# Substitutions in a minibinder against an archaeal dITP/XTP pyrophosphatase

A tyrosine on a helix of the target, an archaeal dITP/XTP pyrophosphatase, sits where both interface helices of this 63-residue minibinder and the loop between them converge. All structures and binding outcomes here are inferred by computation, not measured.

Target sequence: MRFVLVTTNKGKVEEFSEIFTEYGFNFRVEPMATPELQENDLKKIARYSVFYAYKVLREPVLVEDAGLFIKALNGFPGPYSSYVYKTIGVNGILKLMEGVRERKARFESALAFYSPLTELKIFTGIAEGRISEKSKGSKGFGFDPIFIPNGSDKTFAEMDLEEKNLFSHRAKAAKKFAEWLKTLKDLPPIYQD

Starting binder: MKMTPEEARKLLVFFMKNHRELAAKGQYSGPEEGPFAKRFTQVFAKASGMTVEEVEEIIREER

That tyrosine is target Tyr83. Binder helix 1 runs past it and along target Thr87, Ile88 and Lys95, while helix 2 covers a largely hydrophobic patch of target Leu73, Phe76, Tyr80, Val84 and Leu96. Each candidate is made from, and compared with, the parent sequence, meaning the best binder so far.

(1) Variant p.Arg39Met has increased predicted affinity relative to the starting sequence. In helix 2, Arg39 lies against target Phe76 and hydrogen-bonds to the backbone of target Asn74. Methionine keeps only the Phe76 contact, while the backbone of binder Phe36 gains a hydrogen bond to target Gln38. An uncharged, flexible side chain probably suits this aromatic surface better, and Met39 is carried forward.

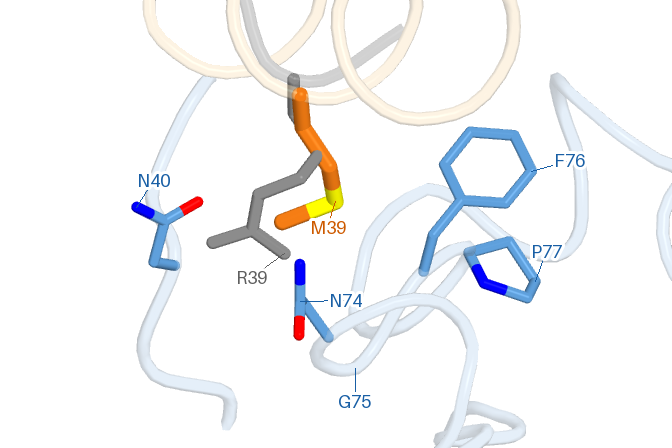
Close-up of p.Arg39Met, with the old side chain gray, the new one orange, and target residues including Asn74, Phe76 and Pro77 blue. Throughout, dashed lines are the polar contacts of just the one model drawn; the text follows the consensus of the predictions, so the two can differ.

(2) The binder bearing p.Leu22Arg and p.Phe36Val is predicted to stick far worse than the parent sequence. Leu22 in helix 1 rests on target Tyr83 and Lys86, and Phe36 in helix 2 fits against target Tyr80, Tyr83 and Val84. The candidate cannot be placed reliably, so its contacts are unknown. Valine may underfill the aromatic site and arginine may repel Lys86, but their effects cannot be separated. Neither is kept.

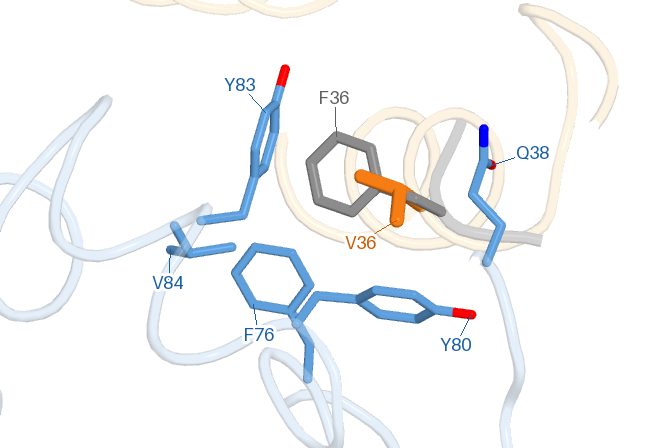
The p.Phe36Val substitution among target Phe76, Tyr80, Tyr83 and Val84.

(3) Engineered into the parent sequence, p.Gln27Arg roughly preserves modelled binding. Gln27, in the connecting loop, only grazes target Glu36, and arginine brings a positive charge near target Lys86. Any repulsion seems to cost little, perhaps because water screens it at the rim of the interface. Gln27 stays.

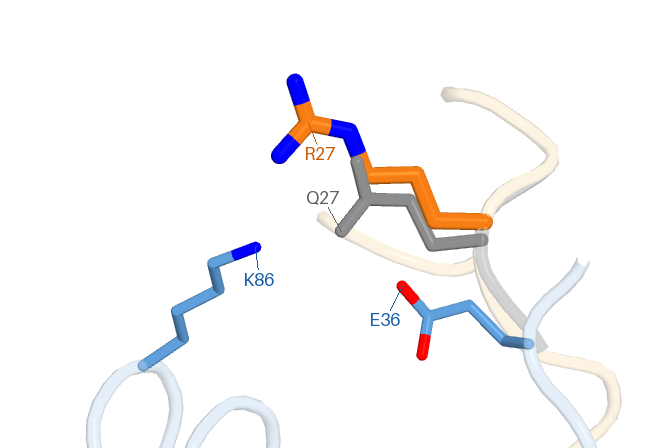
The p.Gln27Arg substitution beside target Glu36 and Lys86.

(4) The candidate with p.Met39Arg and p.Phe40Leu is expected to associate less readily than the parent sequence. Both helix 2 positions still touch target Phe76, but the backbone bond from binder Phe36 to target Gln38 goes. Restoring arginine undoes the earlier favorable change and could account for the decline, so the share of the smaller leucine is unclear. The pair is dropped.

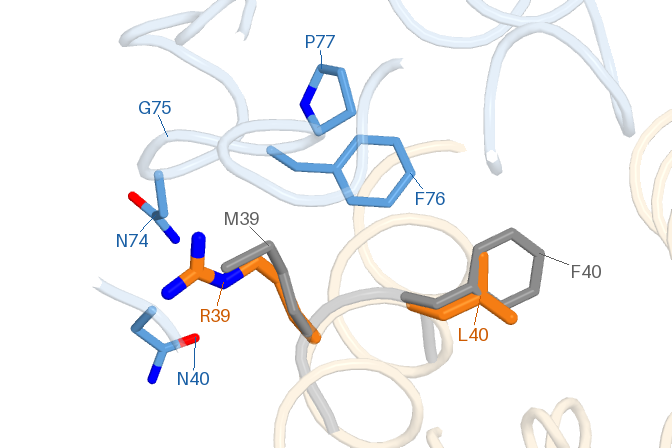
The p.Met39Arg and p.Phe40Leu substitutions near target Asn74, Phe76 and Pro77.

(5) With p.Met3Val installed, the design is predicted to be a far inferior binder. Met3, in the N-terminal loop, lies against target Lys95, which the short, branched valine scarcely reaches. Binder Leu11 picks up target Leu96, while binder Phe36 loses its bond to target Gln38. Methionine's length may be needed to cover the hydrocarbon stem of the lysine, and it is retained.

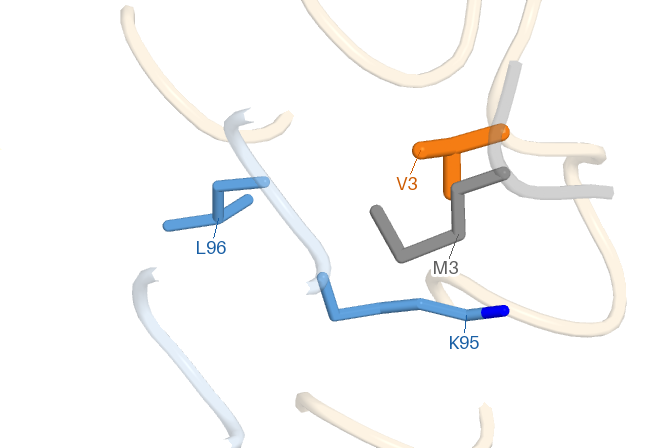
The p.Met3Val substitution beside target Lys95 and Leu96.

(6) The combination of p.Leu22Tyr and p.Pro31Leu shows essentially no change in computed affinity. Tyrosine at 22 keeps leucine's contact with target Lys86 but loses Tyr83. In the loop, where Pro31 has no steady partner, leucine reaches target Gln38 and Tyr83. The binder's Gly30 backbone also bonds to Gln38, and its Phe36 meets target Phe76. Gains and losses may cancel, or all may be minor. The parent sequence stands.

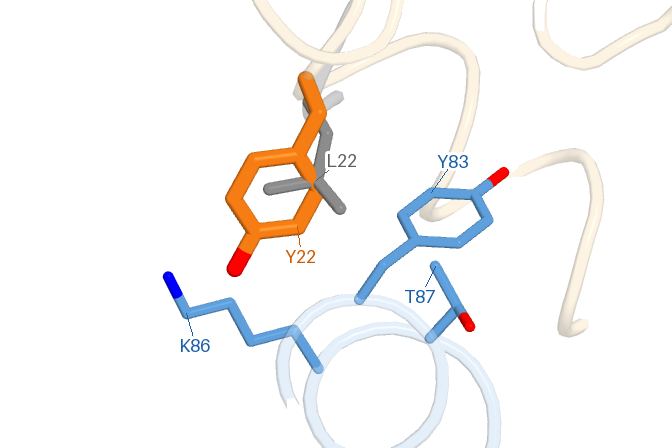
The p.Leu22Tyr substitution with target Tyr83, Lys86 and Thr87.

(7) Variant p.Phe15His has higher predicted affinity than the parent sequence. In helix 1, histidine preserves the phenylalanine's packing against target Tyr83, Thr87 and Ile88 and adds a hydrogen bond to Thr87. A ring that both packs and pairs with a polar group plausibly explains the gain. Binder Pro31 now touches target Gln38, while binder Phe36 loses its bond to that residue, so this bond alone does not track the outcomes. His15 joins the parent sequence.

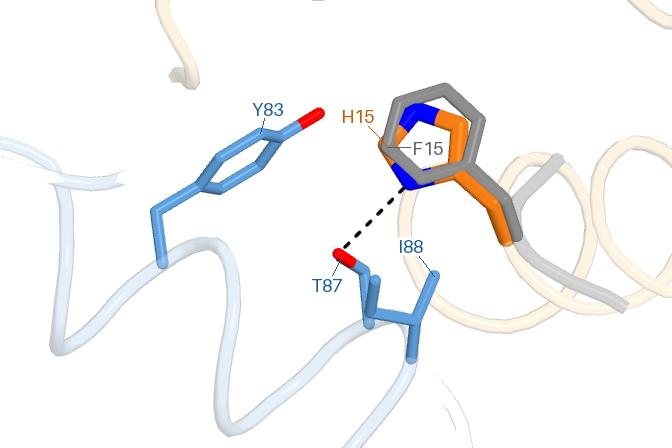
The p.Phe15His substitution against target Tyr83, Thr87 and Ile88.

(8) The binder bearing p.Pro35Glu and p.Met39Arg is expected to hold the target far more weakly than the parent sequence does. Pro35, early in helix 2, only brushes target Asn40, and Met39 lies on target Phe76. No dependable complex emerges from which to read new contacts. Arginine has already fared worse at 39, and losing proline may also unsettle the start of the helix, but neither can be singled out. Both are discarded.

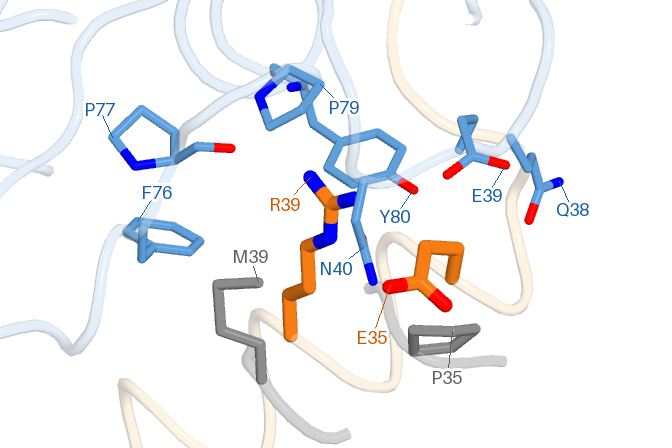
The p.Pro35Glu and p.Met39Arg variant laid onto the earlier design's pose, near target Gln38, Glu39, Asn40 and Phe76.

(9) Introduced into the parent sequence, p.Met3Gln greatly loosens modelled binding. Glutamine still contacts target Lys95, and binder Leu11 gains target Lys95 and Leu96. Binder Glu7, however, loses its packing and salt bridge with Lys95, along with its proximity to the like-charged target Glu98. Taken with the valine result, this suggests that position 3 needs hydrophobic character as well as reach. Met3 stays.

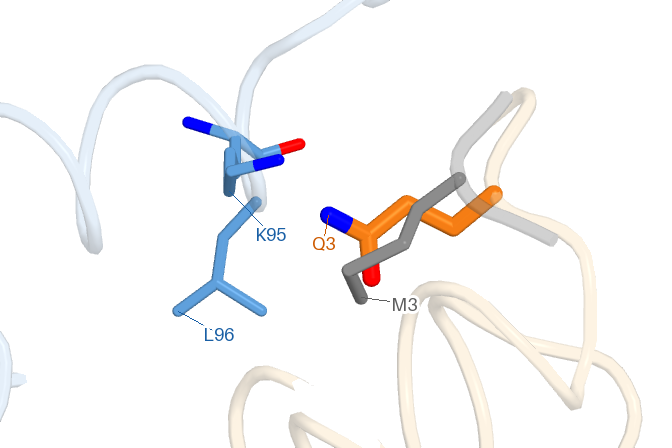
The p.Met3Gln substitution beside target Lys95 and Leu96.

(10) The candidate with p.Pro31Met and p.Lys46Asn is predicted to associate more readily than the parent sequence. Where proline touches only target Gln38, Met31 also reaches Tyr80 and Tyr83. The loop gains hydrogen bonds too: binder Tyr28 to target Lys86, the Tyr28 backbone to target Glu36, and the Gly30 backbone to target Gln38. Position 46 in helix 2 merely trades a glancing contact with target Ala72 for one with Asn74. The contacts point toward Met31, although no candidate isolates it, and both substitutions are carried forward.

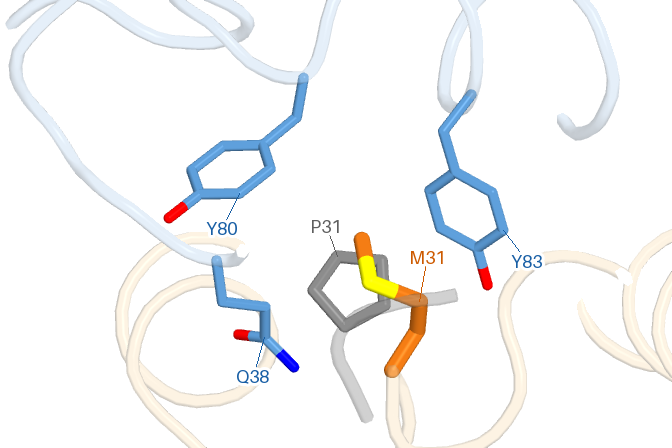
The p.Pro31Met substitution with target Gln38, Tyr80 and Tyr83.

(11) With p.Gln27Glu installed, the design is expected to be a roughly equivalent binder. Glutamate skims target Glu36, as glutamine does, and also Lys86, without forming a salt bridge. Neither charge has made much difference at this loop position, which fits a peripheral role. Gln27 is retained.

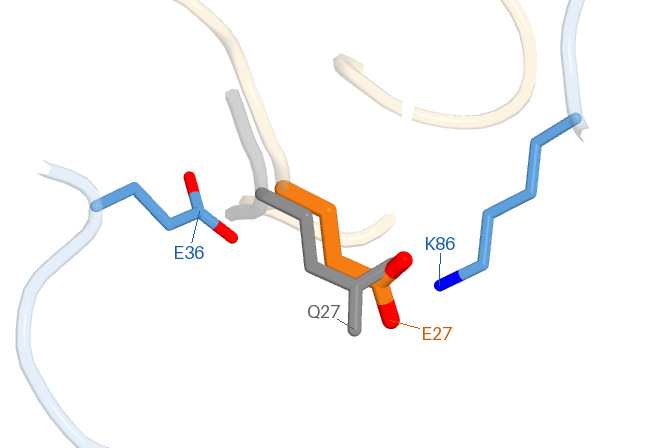
The p.Gln27Glu substitution near target Glu36 and Lys86.

(12) Variant p.Ser29Ala gives no appreciable change in computed affinity. Neither residue makes a lasting contact with the target from this point in the loop, so the hydroxyl appears dispensable. The parent sequence is unchanged.

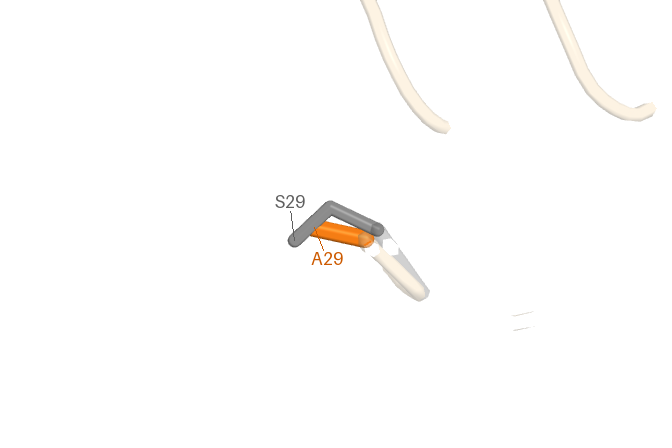
The p.Ser29Ala substitution, with no target residue close enough to be drawn.

(13) The variant combining p.Tyr28Trp and p.Phe36Trp has decreased predicted affinity relative to the parent sequence. Trp28 still lies against target Glu36 and Tyr83, but lacks the tyrosine's hydrogen bonds to target Ser82 and Lys86 and its backbone bond to Glu36. Trp36 keeps the phenylalanine's contacts and adds packing against target Gln38, while binder Pro35 and Met39 lose target Gln38 and Tyr80, respectively. Lost polar bonds, crowding by the larger rings, or both could be responsible. Neither substitution is kept.

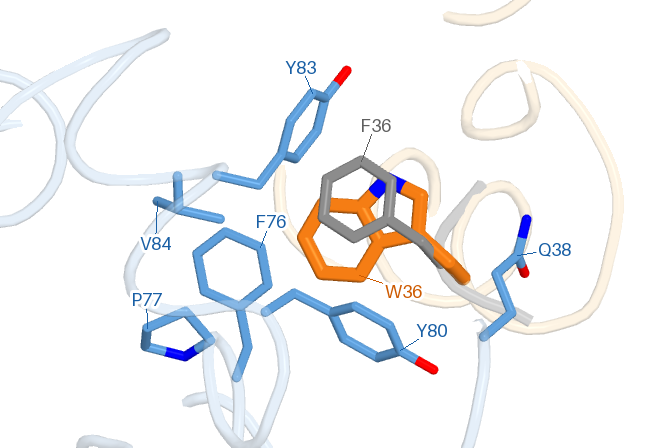
The p.Phe36Trp substitution among target Gln38, Phe76, Tyr80, Tyr83 and Val84.

(14) The binder bearing p.Phe40Val is predicted to stick less well than the parent sequence. Phe40 reaches from helix 2 to target Phe76, with which valine makes only marginal contact. The smaller side chain probably leaves that hydrophobic ring poorly covered, and Phe40 stays.

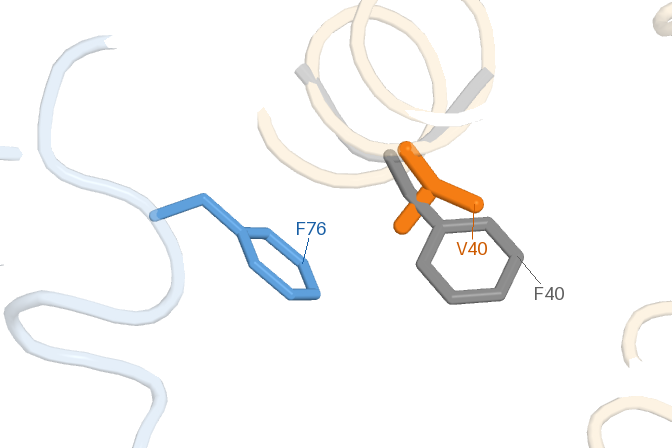
The p.Phe40Val substitution opposite target Phe76.

(15) Built into the parent sequence, p.Asn18Lys leaves modelled binding about the same. Lysine keeps this helix 1 position against target Thr87 but gives up asparagine's hydrogen bond to its backbone, and binder Phe14 loses target Ile88. The contacts do not explain why these losses cost so little. Asn18 is retained.

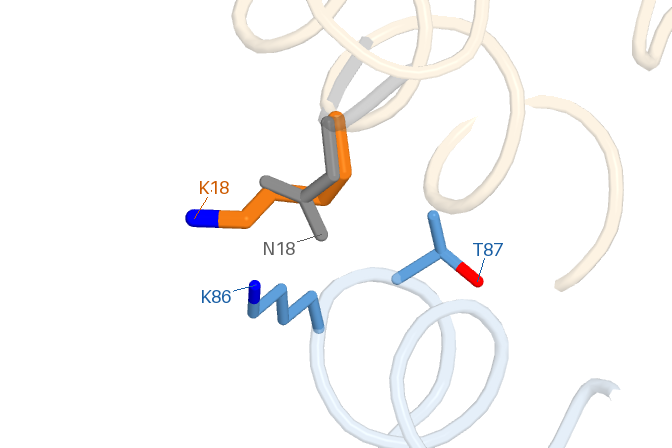
The p.Asn18Lys substitution beside target Lys86 and Thr87.

The best design overall is candidate 10, which carries p.Phe15His, p.Pro31Met, p.Arg39Met and p.Lys46Asn. It is predicted to bind far better than the starting sequence, and its interface is modelled with confidence.

Final binder: MKMTPEEARKLLVFHMKNHRELAAKGQYSGMEEGPFAKMFTQVFANASGMTVEEVEEIIREER

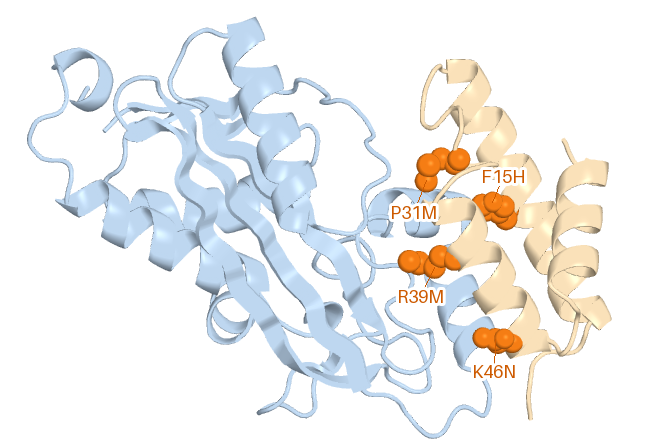
The whole final complex, with the target pale blue, the binder pale orange, and side chains that differ from the start as orange spheres.

Against this target, the predictions favor a binder that surrounds Tyr83 and covers the nonpolar surfaces nearby. From helix 1, that means a hydrogen-bonding ring, His15, against target Thr87, with binder His19 and Leu22 engaging Tyr83. Near the N-terminus, it means a long, nonpolar Met3 on target Lys95, beside the salt bridge from binder Glu7. On helix 2, the favored arrangement puts uncharged Met39 and bulky Phe40 over target Phe76.

Binder Phe36 among the target's aromatic rings, Met31 reaching target Tyr80 and Tyr83, and Tyr28 bonding to target Ser82 and Lys86 also appear favorable, though these positions were changed only in paired substitutions. Binder positions 18, 27 and 29 tolerate the replacements tried. The predictions argue against a short or polar residue at 3, arginine at 39, valine at 40, arginine at 22 together with valine at 36, and tryptophan at both 28 and 36.